# Side-chain substitutions in a minibinder against a peptidoglycan-binding domain-containing protein

The starting design was a 72-residue minibinder, modelled with its strands, first helix and loops set against a peptidoglycan-binding domain-containing protein from Streptomycetaceae.

Target sequence, possibly one domain of the full protein: VPFPGVPGNGTTGGHAPAPPPDLPPDPPPAAPTTTAAPTTKPAPPPATTPAWKRCTYYSGTALTRFGQKNSRVKEVQCILRARGYNIGPAGVDGDFGADTLTEVKKFQSAHHLTVDGEVGTQTWSELRS

Starting binder sequence: QLEFLKESDDDNFEKKIVDVMKKNPKDFKDFKKIKISDNESLFKFKSVNGRTEYYLLIKDEKGKWYMYLLKQ

A model of the two together, with the target as the first chain:
């Protein structure tokens, strides 16, 4: 049957495709527990560095859109939050839901991009400008 | 040609996606759910730029949902 089945715990069912193996790997979750504690190190670089440049979840430009859950979505959310957008109560959760869709569209409109809610090469460039 | 999007253990996952698509008709124009089986649904819509797009939602034997984008 041409429709892909579900990716079960292994290959049970026989109809399910495995998720594509080339999805960007998400970082391990160990970092959000206690490693965010600030150190006594000197202040970050002068205020001329935009706050969004501290977002380091993902450095590429792969298409990022509604329904995805990955580090690319975390980067979109992190940059939008740093730019003052209200990404919703879940924060930077890496889940591209309705709140992220709405805020991407607001960003696209404000920056005169195509307002399609999808973060492609042009939107990535603007997010990082 | 399927791009995996996400998985969910939420029993109401499919309904939540339907609700989002209905509440955002500019992003999901002409949204139509096409039930393939009790465990498989195809979500057809037109994006803002007019492209017809399909999401495939599949529930496995343990009740876990998987969502994919069908690439044209």
């Amino acid at each position: 049957v041409p429709f892909p089945g579900v990716p079960g715990n292994g290959t049970t069912g026989g109809h399910a495709p495995a998720p594509p193996p080339d999805l960007p790997p998400d970082p391990p979750p160990a970092a959000p527990t206690t490693t965010a504690a600030p150190t006594t190190k000197p202040a970050p670089p002068p205020a001329t560095t935009p706050a969004w440049k501290r977002c380091t979840y993902y450095s590429g430009t792969a298409l990022t859109r509604f329904g995805q859950k990955n580090s690319r979505v975390k980067e979109v959310q992190c940059i939008l939050r740093a730019r003052g957008y209200n990404i919703g109560p879940a924060g930077v959760d890496g889940d591209f839901g309705a709140d992220t869709l709405t805020e991407v569209k607001k960003f696209q409109s404000a920056h005169h991009l195509t307002v399609d809610g999808e973060v492609g090469t042009q939107t990535w460039s603007e997010l990082r400008s | 040609q399927l791009e995996f999007l996400k998985e969910s253990d939420d029993d109401n996952f499919e309904k939540k996606i339907v609700d989002v698509m209905k509440k955002n008709p500019k992003d999901f124009k002409d949204f139509k759910k096409i039930k393939i089986s009790d465990n498989e649904s195809l979500f057809k819509f037109k994006s803002v730029n007019g492209r017809t797009e399909y999401y495939l939602l599949i529930k496995d034997e343990k009740g876990k949902w998987y969502m994919y984008l069908l690439k044209q």

The interface centred on a target loop running from Arg65 to Lys69. Binder residues Ile17, Val20, Phe28 and Tyr55 gathered around Phe66 in this loop, while binder Leu5 formed a main-chain hydrogen bond with target Lys69. Salt bridges joined binder Lys6, Asp27 and Glu53 to target Asp95, Lys105 and Arg65, respectively.

A script chose the substitutions, each made in the binder of the best design so far and judged against it. All structures were computed, so every effect on binding is a prediction rather than a measurement.

## 1. Glu53→Tyr

The Glu53→Tyr substitution was predicted to be strongly deleterious. On the binder's fourth strand, Glu53 had paired with target Arg65, although it also lay near the negative charge of target Glu118. The tyrosine design could not be placed reliably on the target, suggesting that the salt bridge was worth more than any relief from repulsion.

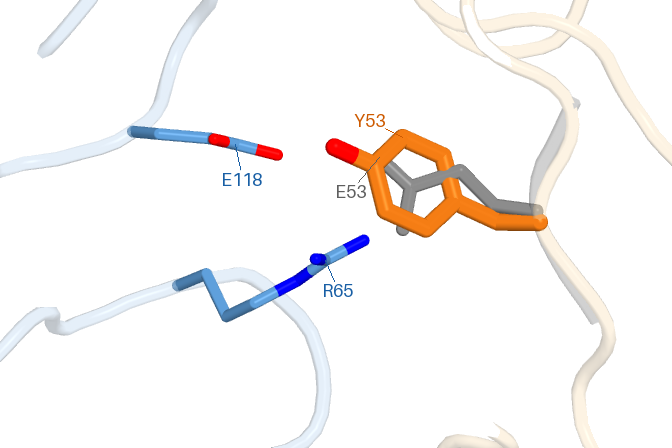
Glu53→Tyr overlaid on the earlier pose beside target Arg65 and Glu118, with the old side chain in gray, the new one in orange and target residues in blue. These views use one predicted model apiece and draw its polar contacts as dashes; the text follows the consensus of the predictions, so the two can differ.

## 2. Asp60→Asn

Asp60→Asn, on the same strand, was predicted to be highly deleterious. Asp60 had made no consistent contact with the target, yet replacing its carboxylate with an amide left the binder without a dependable pose. The contacts did not explain this result.

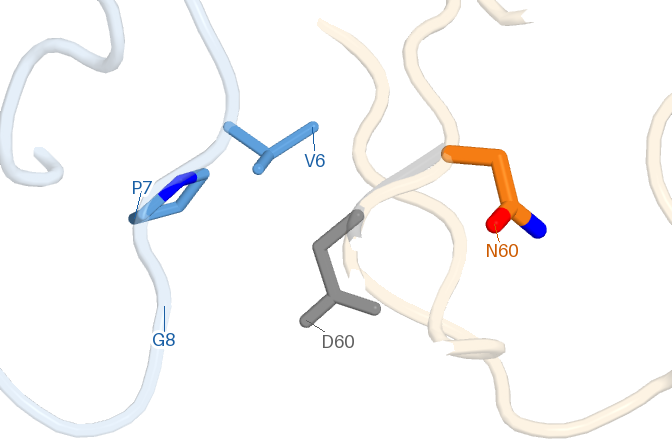
Asp60→Asn superimposed on the earlier pose, with target Val6, Pro7 and Gly8.

## 3. Tyr68→Met

Tyr68→Met was predicted to be beneficial. The tyrosine, on the binder's fifth strand, had only grazed target Pro17, and the methionine made no persistent contact. The binder shifted on the target, so the smaller, more flexible side chain may have helped indirectly, though no new contact accounted for the gain. Met68 was carried forward.

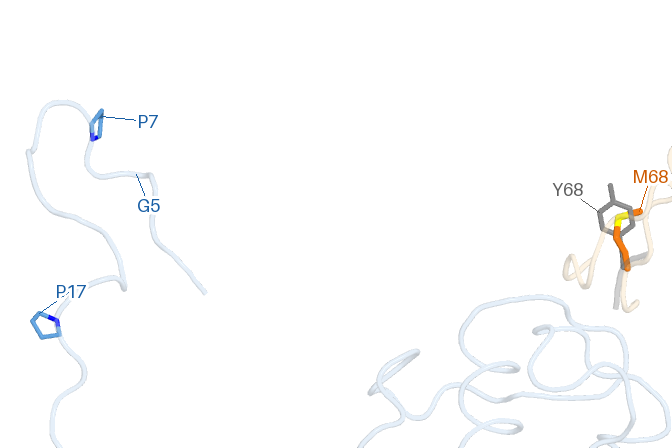
Tyr68→Met shown with target Gly5, Pro7 and Pro17.

## 4. Tyr55→Arg

A deleterious effect was predicted for Tyr55→Arg. From the fourth strand, Tyr55 had hydrogen-bonded to target Arg65 and to the backbone of target Phe66, while also resting against that phenylalanine. Arginine lost these interactions and brought a positive charge close to Arg65. Both changes probably contributed, and the tyrosine was retained.

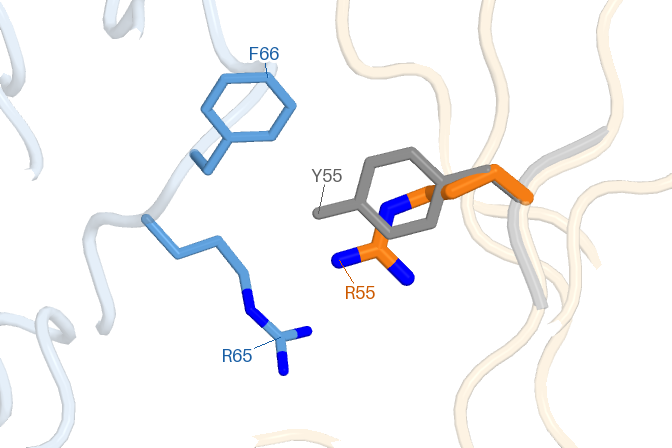
Tyr55→Arg beside target Arg65 and Phe66, with the previous binder overlaid on the new pose.

## 5. Val20→Trp

In the binder's first helix, Val20→Trp was predicted to be severely deleterious. Valine had fitted against target Phe66 and Ala98, whereas tryptophan yielded no convincing arrangement of the complex. The indole ring was probably too large for the space beside these residues.

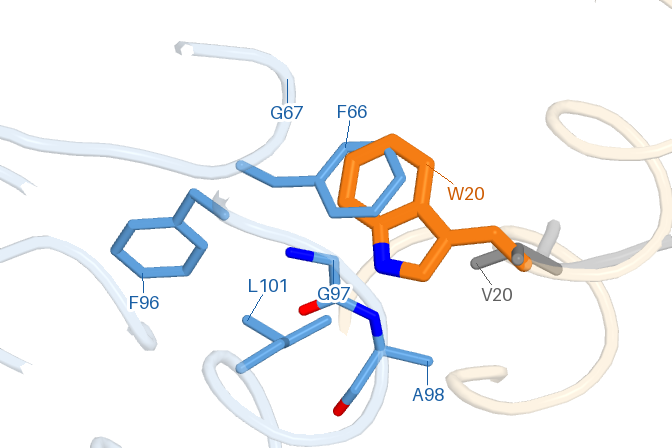
Val20→Trp placed on the earlier pose among target residues including Phe66, Ala98 and Leu101.

## 6. Phe28→Met

The design carrying Phe28→Met fared much worse, with the substitution predicted to be strongly deleterious. Phe28 had reached from a binder loop to target Phe66 and Leu101, and with methionine the binder's placement became uncertain. Hydrophobicity alone seemed insufficient, perhaps because a flexible chain could not reproduce the broad, rigid face of the ring.

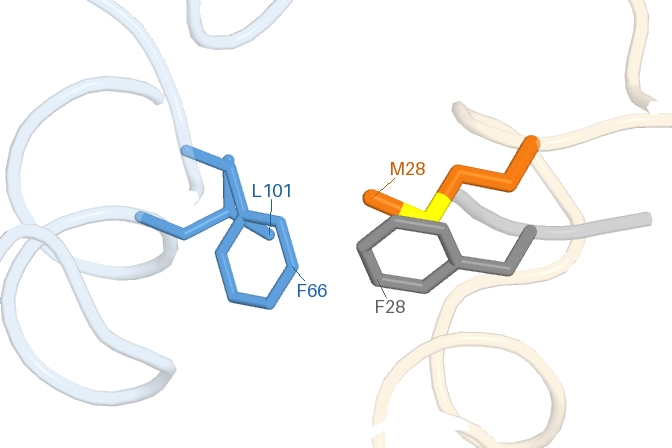
Phe28→Met with target Phe66 and Leu101.

## 7. Leu5→Met

On the first strand, Leu5→Met was predicted to be beneficial. Methionine preserved leucine's packing against target Gln68 and its main-chain hydrogen bond with target Lys69, and added contact with target Gly67. Glycine leaves the backbone accessible, and the longer, unbranched side chain plausibly reached this surface more easily. The design with Met5 and Met68 became the best design so far.

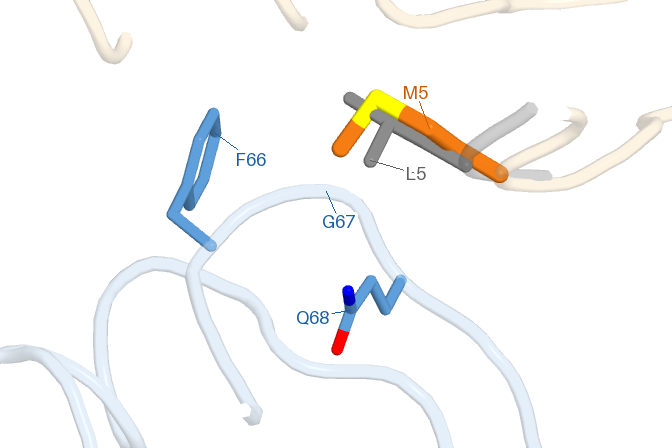
Leu5→Met alongside target Phe66, Gly67 and Gln68.

## 8. Asp27→Val

For Asp27→Val, the predicted effect was strongly deleterious. This loop aspartate had lain against target Leu101 and Lys105 and formed a salt bridge with the lysine. No reliable pose emerged with valine, whose nonpolar surface apparently could not compensate for the missing charge pair.

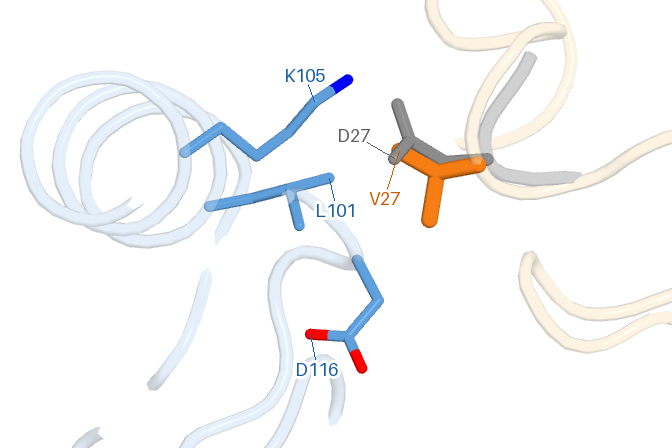
Asp27→Val overlaid on the earlier pose, with target Leu101, Lys105 and Asp116.

## 9. Lys71→Val

Lys71→Val, on the fifth strand, was predicted to be deleterious. Neither side chain engaged the target consistently, although the binder changed position. Direct contacts offered no explanation, and the lysine stayed.

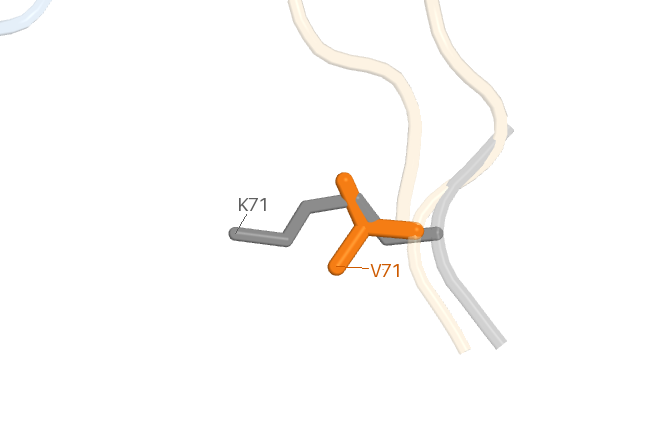
Lys71→Val with the previous binder overlaid on the new pose and no target residue near enough to draw.

## 10. Glu53→Gly

Glu53→Gly was predicted to be highly deleterious. Removing the side chain abolished the salt bridge to target Arg65, and the binder moved. Binder Lys6, Asn24 and Tyr55 gained packing against target Asp95, Leu101 and Phe66, respectively, while binder Asp27 lost contact with Leu101. Together with the tyrosine result, this suggested that the charge pair helped hold the binder in place and that the added packing was a poor replacement.

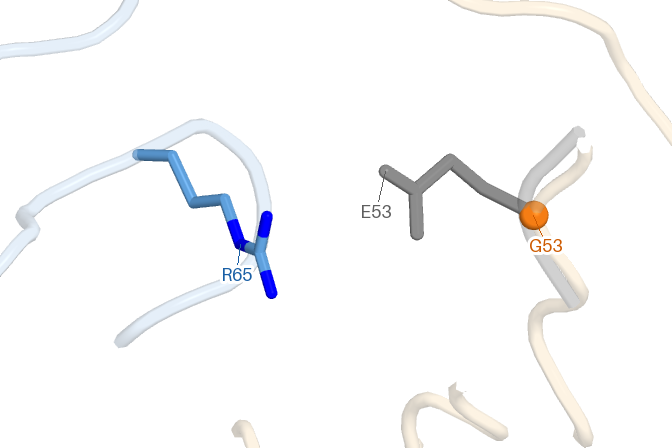
Glu53→Gly next to target Arg65.

## 11. Met5→Gln

A strongly deleterious effect was predicted for Met5→Gln. Glutamine kept the contact with target Gln68 and the main-chain bond to target Lys69, but no longer lay against target Gly67. Leucine had also lacked that contact, so the size of the penalty may additionally have reflected the cost of placing a polar amide where a nonpolar group was preferred.

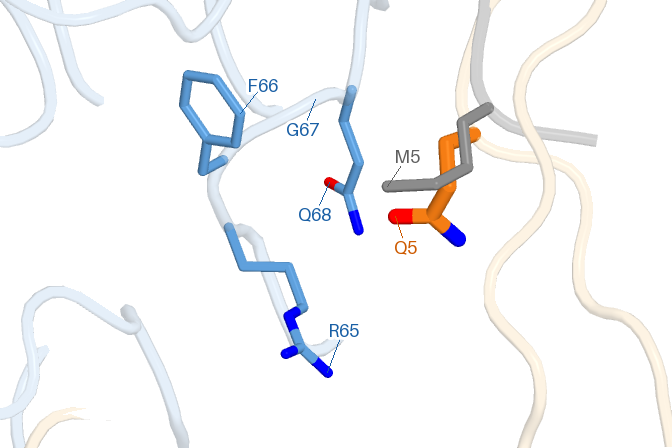
Met5→Gln with target Arg65, Phe66, Gly67 and Gln68.

## 12. Phe28→Ile

Phe28→Ile was predicted to be severely deleterious. Without the ring that had met target Phe66 and Leu101, the complex had no well-defined pose. Neither branched isoleucine nor flexible methionine had stood in for phenylalanine, which pointed to a need for its size or aromatic shape.

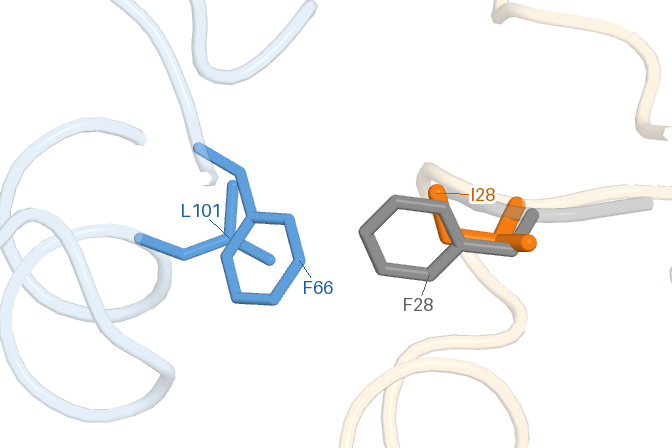
Phe28→Ile superimposed on the earlier pose, beside target Phe66 and Leu101.

## 13. Val20→Ile

The Val20→Ile substitution was predicted to be neutral. Isoleucine, which shares valine's branch at the β-carbon, maintained the contacts with target Phe66 and Ala98. Its extra carbon seemed to be tolerated without clear advantage, and the best design so far kept valine.

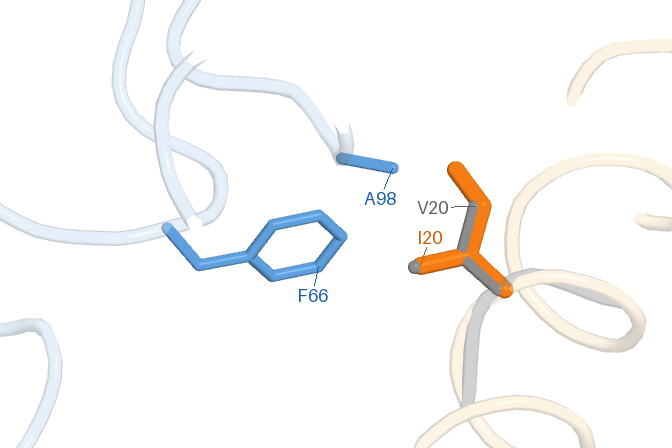
Val20→Ile near target Phe66 and Ala98, with the previous binder placed on the new pose.

## 14. Val20→Trp

Tried again, now in the presence of Met5, Val20→Trp was predicted to be strongly deleterious. Valine's fit against target Phe66 and Ala98 once more gave way to an uncertain pose, consistent with a size limit that the change on the first strand had not relieved.

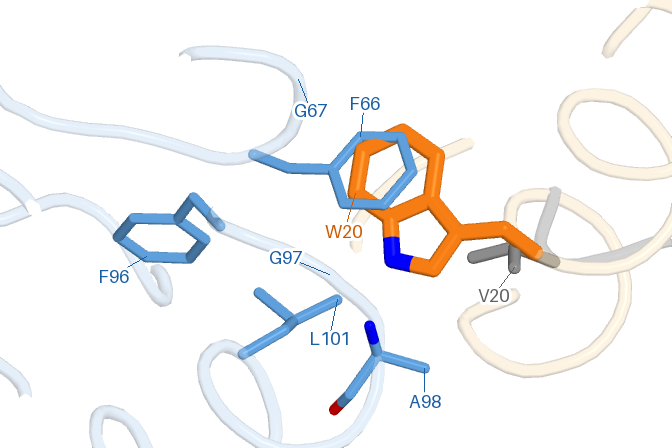
Val20→Trp overlaid on the earlier pose, with target Phe66, Gly67, Phe96, Gly97, Ala98 and Leu101.

## 15. Val20→Met

Val20→Met was predicted to be highly deleterious. Methionine still touched target Phe66 and Ala98, so the contacts alone did not explain the loss. Since the similarly sized isoleucine had been tolerated, shape probably mattered as well as volume, with compact β-branched residues fitting better than a long, flexible one.

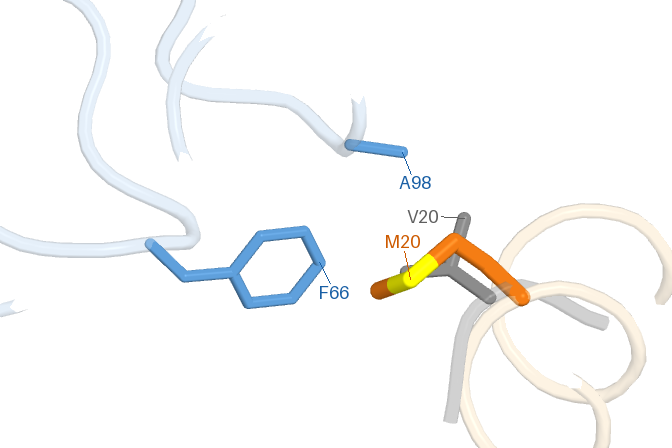
Val20→Met with target Phe66 and Ala98.

## 16. Leu69→Lys

On the fifth strand, Leu69→Lys was predicted to be strongly deleterious. Leucine had rested against target Arg65, and lysine replaced that packing with a nearby positive charge. As with Tyr55→Arg, repulsion from the target arginine probably compounded the loss of a favorable contact. Binder Glu53 no longer sat close to target Glu118, but any relief from this was evidently insufficient.

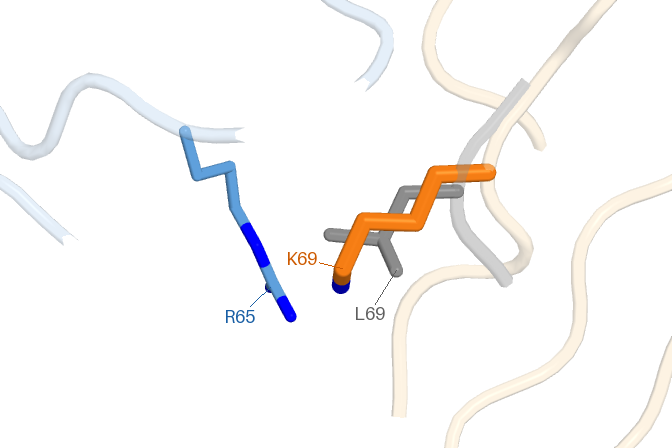
Leu69→Lys beside target Arg65.

## 17. Asn49→Thr

The predicted effect of Asn49→Thr was deleterious. In the best design so far, this loop asparagine formed a hydrogen bond with target Asp116. Threonine made no lasting contact, perhaps because its hydroxyl could not reach as far as the amide.

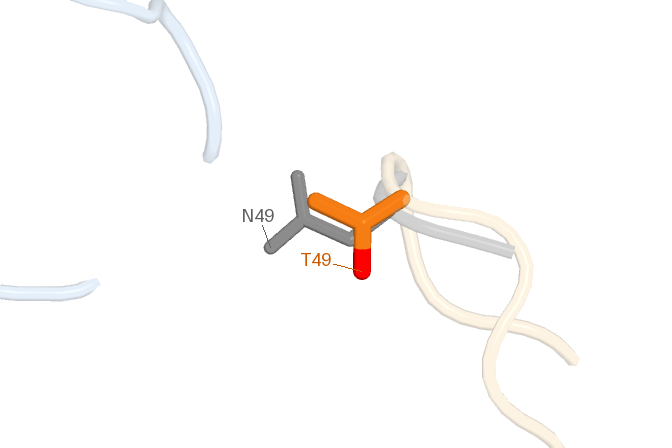
Asn49→Thr with the previous binder superimposed on the new pose and no target residue within drawing distance.

## 18. Ser47→Thr

Ser47→Thr, on the third strand, was predicted to be beneficial. Serine had made no regular contact, whereas threonine brushed target Glu118, and the close approach between that glutamate and binder Glu53 disappeared. The added methyl group may have adjusted the local geometry enough to ease repulsion while sparing the salt bridge to target Arg65. Thr47 was kept.

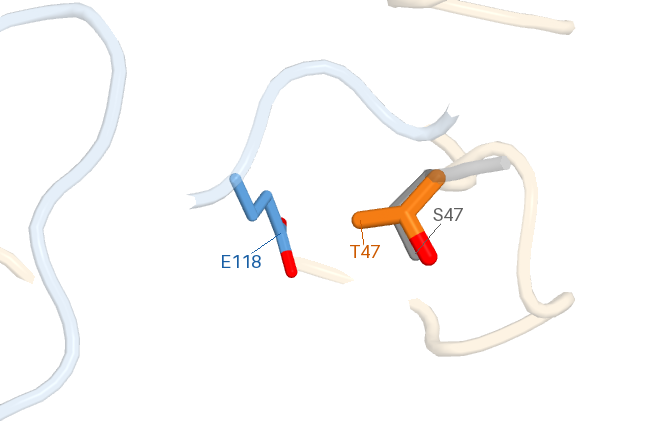
Ser47→Thr beside target Glu118, with the previous binder overlaid on the new pose.

## The final design and the target's preferences

The best design overall combined Leu5→Met, Ser47→Thr and Tyr68→Met. Together these were predicted to be strongly beneficial relative to the starting design, and the interface was modelled with confidence.

Final binder sequence: QLEFMKESDDDNFEKKIVDVMKKNPKDFKDFKKIKISDNESLFKFKTVNGRTEYYLLIKDEKGKWYMMLLKQ

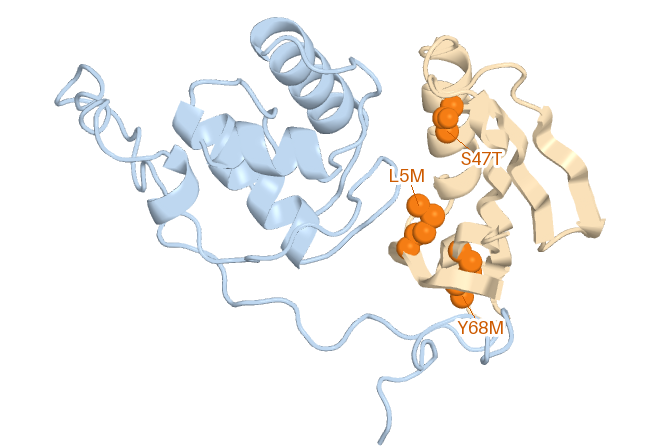
The final complex, with the target in pale blue, the binder in pale orange and the side chains that differ from the starting design as orange spheres.

The predictions favored a closely fitted hydrophobic cluster around target Phe66, built from binder Ile17, a compact β-branched residue at position 20 and phenylalanine at 28. Tyrosine was preferred to arginine at binder position 55, where it hydrogen-bonded to the Phe66 backbone. Methionine was the best residue tried at position 5, covering target Gly67 and Gln68 while its main chain bonded to target Lys69. Binder Lys6 and Met67 also lay against Gly67, though they, like Ile17, were never varied.

Around this cluster, the predictions favored complementary polar groups: binder Asp27 for target Lys105, Glu53 for Arg65 and Asn49 for Asp116. The final model also held untested salt bridges from binder Lys6 to target Asp95 and from binder Arg51 to target Glu118, the latter despite Arg51 lying near target Arg65. Threonine at binder position 47 and methionine at 68 were preferred with little or no direct contact.

The binder changes to avoid, according to the predictions, were bulky or long side chains at 20, aliphatic replacements at 28, a polar amide at 5, loss of the acids at 27 and 53, and positive charges at 55 or 69 beside target Arg65. They also favored retaining binder Asp60 and Lys71, showing that a residue without target contacts was not necessarily free to change.